# Side-chain swaps in an antibody against a tail fiber assembly protein

The binder, an antibody Fv, covers one face of a helix in a tail fiber assembly protein, along with the loop and short strand that end the target's chain.

Target sequence: MLDEPKHIQLSDEQIIEQNKSYKTALHNEANEKIAILQDIIDLGMQESDEEAQLKAWKKYRILLTRVDASDINAKFPDKPG

Starting design: VH: EVQLVESGGGLVQPGGSLRLSCAASGFDIDDYYMHWVRQAPGKGLEWVASINLFLLYRSYADSVKGRFTISADTSKNTAYLQMNSLRAEDTAVYYCARGPDAYSVSRGDYRGFDYWGQGTLVTVSS VL: DIQMTQSPSSLSASVGDRVTITCRASQSINNDLAWYQQKPGKAPKLLIYSASTLQSGVPSRFSGSRSGTDFTLTISSLQPEDFATYYCQQDFRGYTFGQGTKVEIK

Co-folded model of the target and the binder:
Amino acid sequence: MLDEPKHIQLSDEQIIEQNKSYKTALHNEANEKIAILQDIIDLGMQESDEEAQLKAWKKYRILLTRVDASDINAKFPDKPG
Amino acid sequence: EVQLVESGGGLVQPGGSLRLSCAASGFDIDDYYMHWVRQAPGKGLEWVASINLFLLYRSYADSVKGRFTISADTSKNTAYLQMNSLRAEDTAVYYCARGPDAYSVSRGDYRGFDYWGQGTLVTVSS
Amino acid sequence: DIQMTQSPSSLSASVGDRVTITCRASQSINNDLAWYQQKPGKAPKLLIYSASTLQSGVPSRFSGSRSGTDFTLTISSLQPEDFATYYCQQDFRGYTFGQGTKVEIK
Repeated sequence: MLDEPKHIQLSDEQIIEQNKSYKTALHNEANEKIAILQDIIDLGMQESDEEAQLKAWKKYRILLTRVDASDINAKFPDKPG
Repeated sequence: EVQLVESGGGLVQPGGSLRLSCAASGFDIDDYYMHWVRQAPGKGLEWVASINLFLLYRSYADSVKGRFTISADTSKNTAYLQMNSLRAEDTAVYYCARGPDAYSVSRGDYRGFDYWGQGTLVTVSS
Repeated sequence: DIQMTQSPSSLSASVGDRVTITCRASQSINNDLAWYQQKPGKAPKLLIYSASTLQSGVPSRFSGSRSGTDFTLTISSLQPEDFATYYCQQDFRGYTFGQGTKVEIK
């Protein structure tokens, strides 16, 4: 009973802590993507569909704010692309 | 009320191309994940591709990556599967299916593939 | 990739029998599992989602359960219309179907 592999079962507190870290990391990633896409658009350096990508990343970032990281049933939105 | 109708299947030679359509009614396809699932004759179900139009998210099974493209036209409420460089092993009935809400951030909102079309047959043969 | 292994591949049973089909995930998928029924020549039909939640319009003789990474579909009293192939599907990360279980009526 003791010594079950930890990778099979995490406590609720461990899941919540991982979700909080992950939410922060995803939010930072979205901010970086949005900043680069905005710079490309501001400078007219588009090579593809950067306007549509920017809108999608902004929508993704909004959905991230709605993720309840303290909910073990949290589901993170799929990244644009 | 919710209905999905696939079309565009047929007989094609290896290396050829086909474009499948999935016409939806009773809901807006930009509010849901949409999927393509195929079934080779006498075989099981294989997921092929998914699209979330709200997030501009697309995903593909490894077996079709680089050859197939999922897309949609919201003005026609229709999803598409462009199939290029077709192989004999792509022979299957292709279904489209509706997945969960495009906006979901809770596992409680995931309800499987609740509506499926009738399927369209693609035969890749010399 | 998350692999889904169904057992048995096929079974024969009589009307009124209790039938159990098992699906095993290669890793933890929480309760993110659905069950589908497919009759010959027809599209799959959703029976159960979230491991144990019965889809609207599905008879109550169908039920689903989970023990760790093992998931079970149970038909409490098999009916003639239940002869079909059954598939499990995970939707925890990507989408993976089991290989199917054919249920034949004796």

All structures and effects on binding here are computed, not measured. Numbering runs sequentially along each chain. Each step is compared with the working design, the best so far.

1. Heavy-chain Arg58 shares a backbone hydrogen bond with target Gly81, and heavy-chain Tyr110 rests against target Lys75. Are p.Arg58Asn and p.Tyr110Trp tolerated together? Prediction: yes, with affinity about unchanged, and neither is kept. Asn58 only grazes Gly81, while Trp110 still meets Lys75, suggesting that either ring can support that lysine.

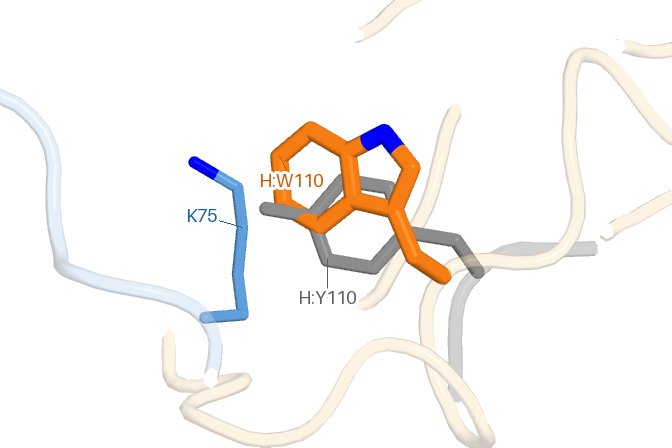
Heavy-chain p.Tyr110Trp beside target Lys75, with the old side chain gray, the new one orange and the target blue. Only one of the repeated predictions is pictured each time, with dashes for its possible hydrogen bonds; the text follows the consensus of the predictions, so the two can differ.

2. In CDR-H3, heavy-chain Tyr103 brushes target Leu63, and Ser106 brushes target Asn73 and Lys75. Do p.Tyr103Phe and p.Ser106Ile improve binding? Prediction: no, they make it far worse. No reliable bound arrangement emerges, and the blame cannot be divided.

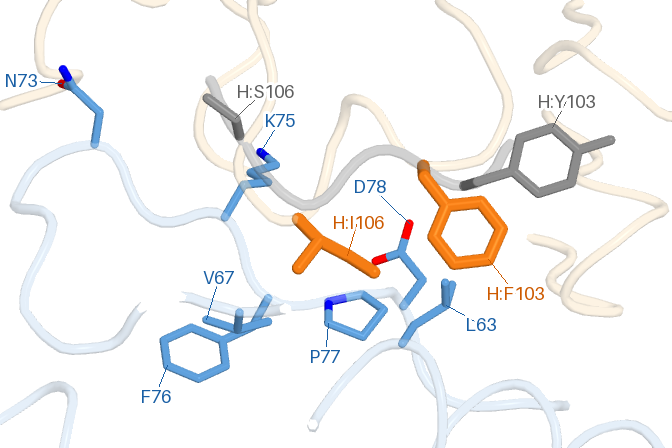
Heavy-chain p.Tyr103Phe and p.Ser106Ile overlaid on the earlier pose, near target Leu63, Asn73 and Lys75.

3. Heavy-chain Ser106 lies at the edge of the target loop. How does p.Ser106Glu alone affect the favourability of binding? Prediction: it falls steeply. Again the complex has no dependable pose. Despite the positive target Lys75 nearby, this spot may need a small residue.

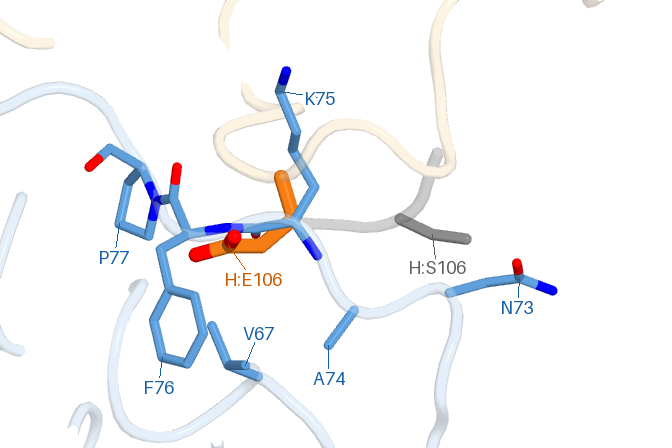
Heavy-chain p.Ser106Glu overlaid on the earlier pose, beside target Asn73 to Pro77.

4. Light-chain Asn30, in CDR-L1, has no lasting target contact. Is p.Asn30Arg a good or bad idea for binding? Prediction: good, as affinity rises, and the swap enters the working design. Arg30 lies against target Ile15 and hydrogen-bonds to the backbone of target Ile72, probably helped by its long reach.

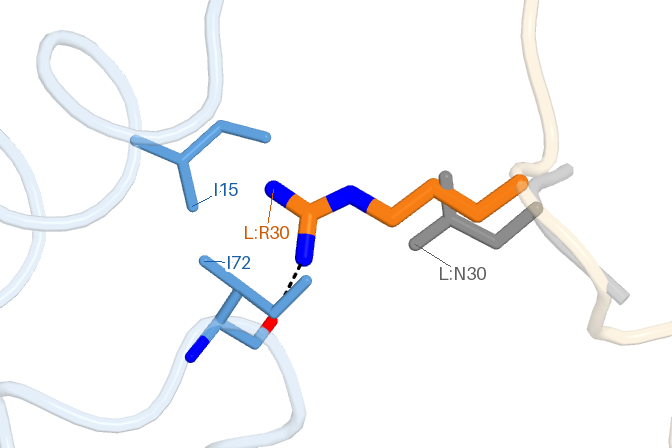
Light-chain p.Asn30Arg with target Ile15 and Ile72.

5. Heavy-chain Val105 nestles against target Leu63, Arg66 and Val67 and bonds backbone to backbone with target Lys75, which light-chain Asp91 grazes. What is the outcome of p.Val105Gln with p.Asp91Asn? Prediction: impaired binding. Gln105 hydrogen-bonds to the Leu63 backbone but leaves Val67, and Asn91 makes no stable contact. Lost nonpolar packing or lost negative charge could be responsible.

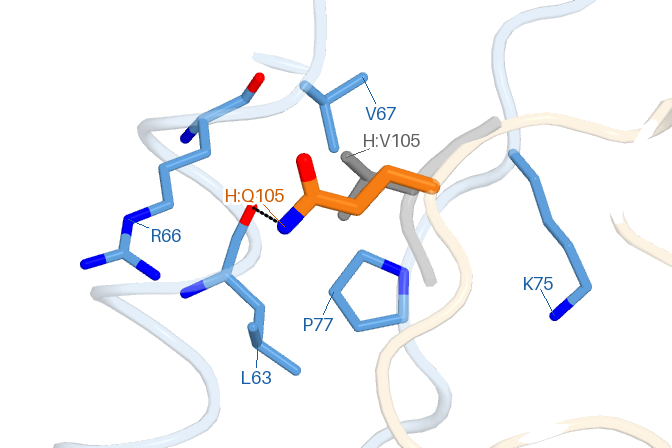
Heavy-chain p.Val105Gln among target Leu63, Arg66, Val67 and Lys75.

6. Heavy-chain Tyr103 only skims target Leu63. Is p.Tyr103Phe tolerated on its own? Prediction: no, affinity is lost. Phe103 makes fuller contact with Leu63, so the contacts do not explain the drop.

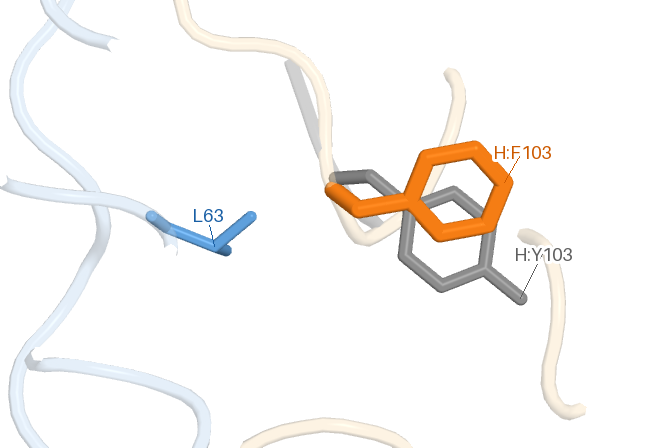
Heavy-chain p.Tyr103Phe next to target Leu63.

7. Heavy-chain Tyr33, in CDR-H1, leans on target Asp78 and hydrogen-bonds to it. Does p.Tyr33Lys improve binding? Prediction: no, it becomes far worse. No trustworthy pose is found, so an opposite charge alone seems unable to replace the tyrosine's interactions.

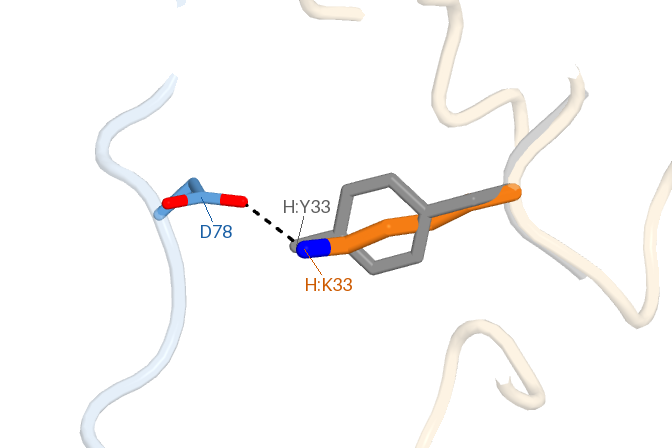
Heavy-chain p.Tyr33Lys with target Asp78.

8. Heavy-chain Ser106 grazes target Asn73 and Lys75, and heavy-chain Tyr110 supports that lysine. How do p.Ser106Glu and p.Tyr110Ser affect the favourability of binding? Prediction: it goes down. Neither new residue holds the target. Light-chain Asp32 gains a salt bridge to Lys75, but CDR-H3 loses backbone hydrogen bonds to Asn73 and Lys75, which may cost more.

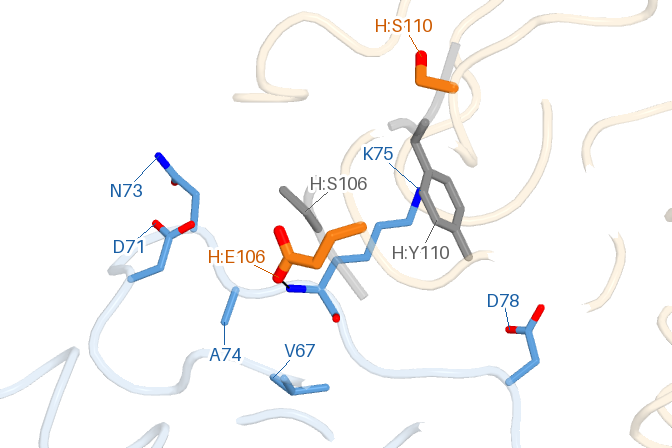
Heavy-chain p.Ser106Glu and p.Tyr110Ser near target Asn73 and Lys75.

9. Heavy-chain Val105 touches target Leu63, Arg66, Val67 and Lys75. Good idea or bad: p.Val105Asp? Prediction: bad, as binding drops. Of those partners, Asp105 keeps only Arg66, without a salt bridge. Together with step 5, this suggests the patch prefers a nonpolar side chain.

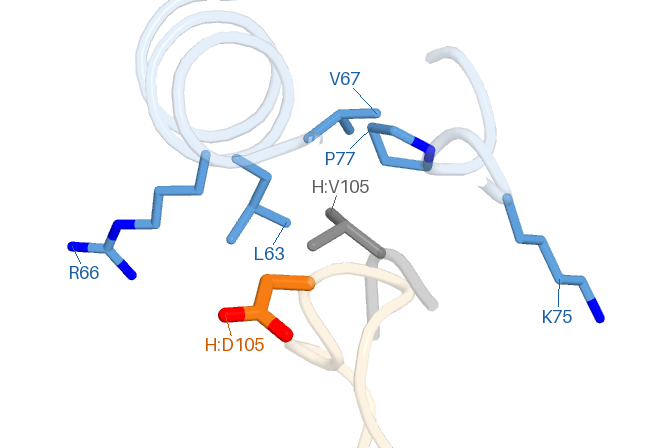
Heavy-chain p.Val105Asp among target Leu63, Arg66, Val67 and Lys75.

10. Heavy-chain Tyr57, in CDR-H2, rests on target Asp78, while light-chain Asn31 has no regular partner. What comes of p.Tyr57His with p.Asn31Ile? Prediction: improved binding, and both swaps are carried forward. His57 stays on Asp78 and adds a hydrogen bond to the backbone of target Lys79. Ile31 makes no steady contact here, but light-chain Asp32 and Asp91 engage target Lys75. The added polar contacts plausibly help, though neither swap is isolated.

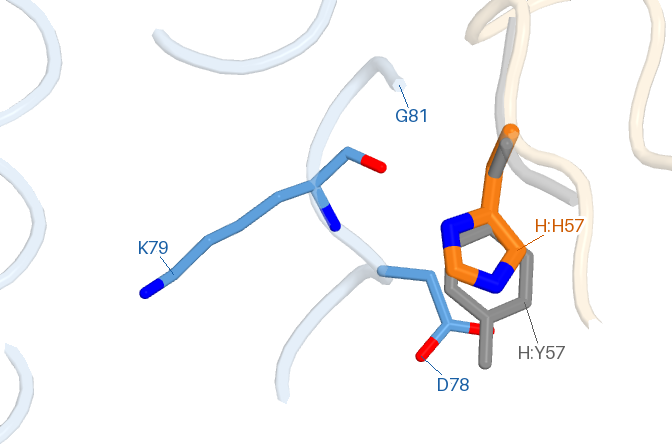
Heavy-chain p.Tyr57His with target Asp78, Lys79 and Gly81.

11. Heavy-chain Tyr33 hydrogen-bonds to target Asp78. Heavy-chain Arg107 bonds to the backbone of target Asn73 and presses against the like-charged target Lys75. Are p.Tyr33Arg and p.Arg107Ser tolerated? Prediction: yes, affinity even improves, and both join the working design. The pose shifts: Arg33 forms a salt bridge with Asp78, heavy-chain Asn52 gains a hydrogen bond to it, and Ser107 still touches Asn73. Arginine's broad, branched tip may fit where lysine's did not, and serine probably relieves repulsion, but their shares are unknown.

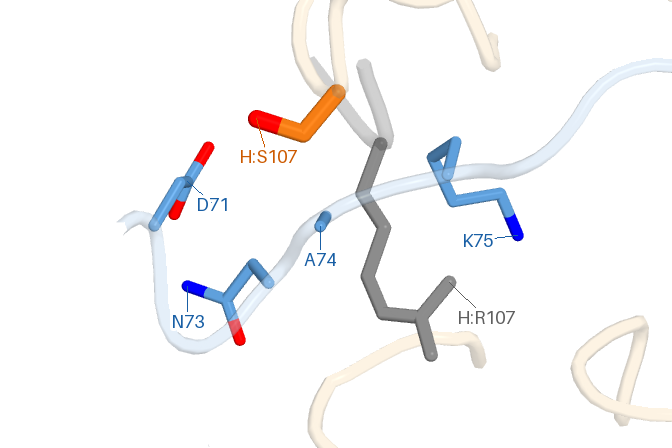
Heavy-chain p.Arg107Ser beside target Asp71, Asn73, Ala74 and Lys75.

12. Light-chain Arg30 now only brushes target Ile15, Gln18, Asn19, Ile72 and Asn73. Does p.Arg30Tyr improve binding? Prediction: no, it makes binding worse. Tyr30 settles against Ile15, Ile72 and Asn73, but heavy-chain Ser107 and light-chain Ile31 lose Asn73. The rigid ring may displace these neighbours.

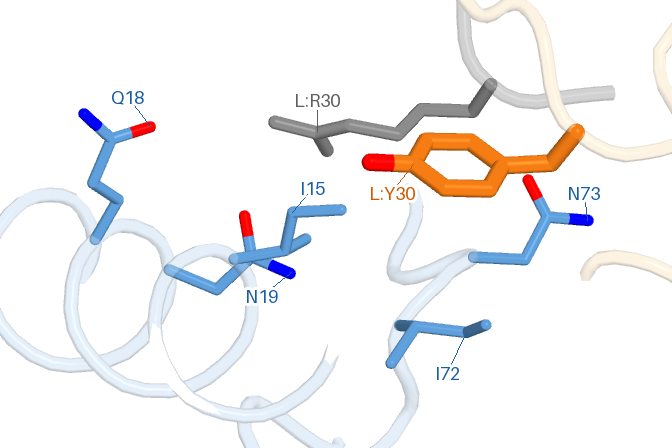
Light-chain p.Arg30Tyr near target Ile15, Ile72 and Asn73.

13. Heavy-chain Tyr110 lies on target Lys75, and light-chain Arg30 skims the area around target Ile15 and Ile72. How do p.Tyr110Phe and p.Arg30Ser affect the favourability of binding? Prediction: it declines. Phe110 retains Lys75, and Ser30 hydrogen-bonds to the Ile72 backbone. The contacts reveal no clear cause, and either swap could be responsible.

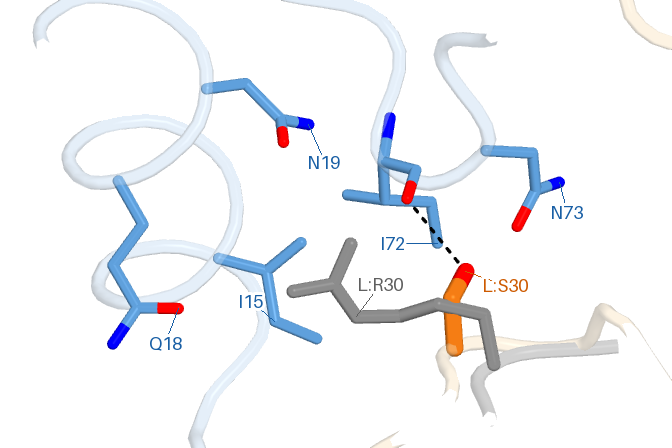
Light-chain p.Arg30Ser near target Ile15, Ile72 and Asn73.

14. Light-chain Ile31 now sits against target Asn73. Is p.Ile31Val a good or bad idea? Prediction: neither, as binding holds steady, and isoleucine stays. Val31 keeps the contact, so the extra carbon appears to matter little.

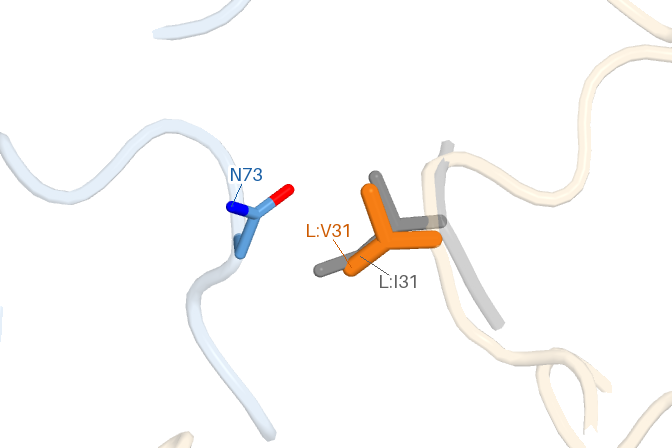
Light-chain p.Ile31Val against target Asn73.

15. Heavy-chain Asn52 nestles against and hydrogen-bonds to target Asp78, while heavy-chain Arg58 bonds backbone to backbone with target Gly81. What follows from p.Asn52Lys with p.Arg58Glu? Prediction: severely impaired binding. Lys52 hardly reaches Asp78, Glu58 lets go of Gly81, and heavy-chain Leu55 loses target Pro77 and Asp78. CDR-H2 appears to loosen from the target's tail.

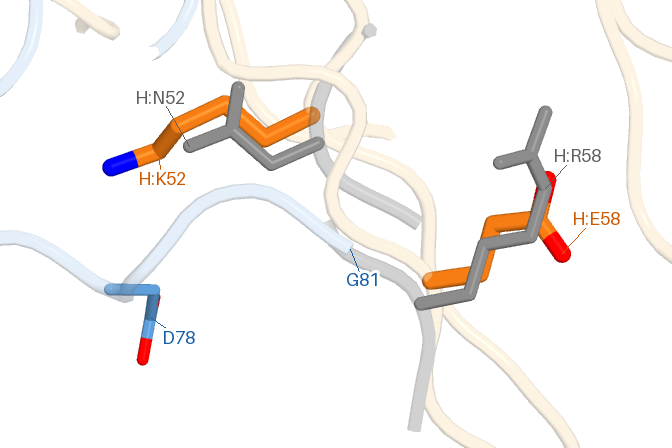
Heavy-chain p.Asn52Lys and p.Arg58Glu with target Asp78 and Gly81.

16. Heavy-chain Asn52 holds target Asp78 through a short, neutral side chain. Is p.Asn52Lys tolerated alone? Prediction: no, affinity falls sharply. Lys52 forms a salt bridge with Asp78, yet heavy-chain Leu55, Arg58 and Tyr103 lose target Pro77, Gly81 and Leu63, respectively. Lysine is probably too long to preserve the surrounding fit.

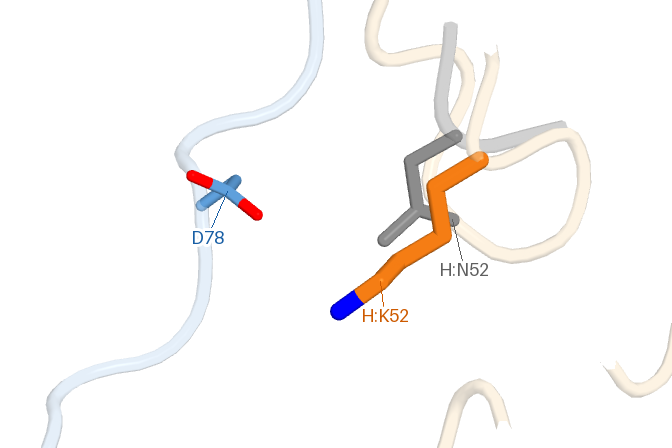
Heavy-chain p.Asn52Lys with target Asp78.

The best design comes from step 11 and is predicted to bind far better than the start, with a confidently modelled interface. It carries heavy-chain p.Tyr33Arg, p.Tyr57His and p.Arg107Ser, plus light-chain p.Asn30Arg and p.Asn31Ile.

Final design: VH: EVQLVESGGGLVQPGGSLRLSCAASGFDIDDYRMHWVRQAPGKGLEWVASINLFLLHRSYADSVKGRFTISADTSKNTAYLQMNSLRAEDTAVYYCARGPDAYSVSSGDYRGFDYWGQGTLVTVSS VL: DIQMTQSPSSLSASVGDRVTITCRASQSIRIDLAWYQQKPGKAPKLLIYSASTLQSGVPSRFSGSRSGTDFTLTISSLQPEDFATYYCQQDFRGYTFGQGTKVEIK

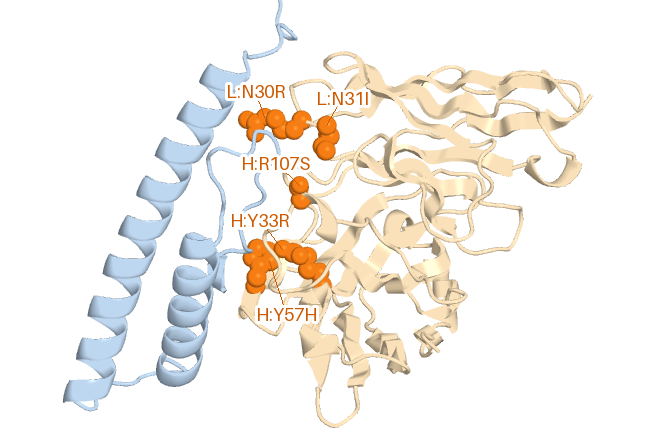
The whole final complex, with the target pale blue, the binder pale orange and the changed side chains as orange spheres.

On the target helix, the predictions favour nonpolar cover from heavy-chain Phe54, Leu55 and Leu56, none of them varied here, and from Val105, with tyrosine retained at heavy-chain 103. Around target Asp78, they favour heavy-chain Arg33, Asn52 and His57, while the heavy-chain backbone at 56 and 58 holds target Gly81. Target Lys75 suits an aromatic ring at heavy-chain 110 and the acidic light-chain Asp32 and Asp91. Near target Asn73, they favour small serines at heavy-chain 106 and 107, isoleucine or valine at light-chain 31, and a long, flexible arginine at light-chain 30.

They disfavour lysine at heavy-chain 33 or 52, polar replacements at heavy-chain 105, larger residues at heavy-chain 106 and tyrosine at light-chain 30. A new salt bridge or closer packing can still come with weaker predicted binding, especially when neighbouring contacts are lost.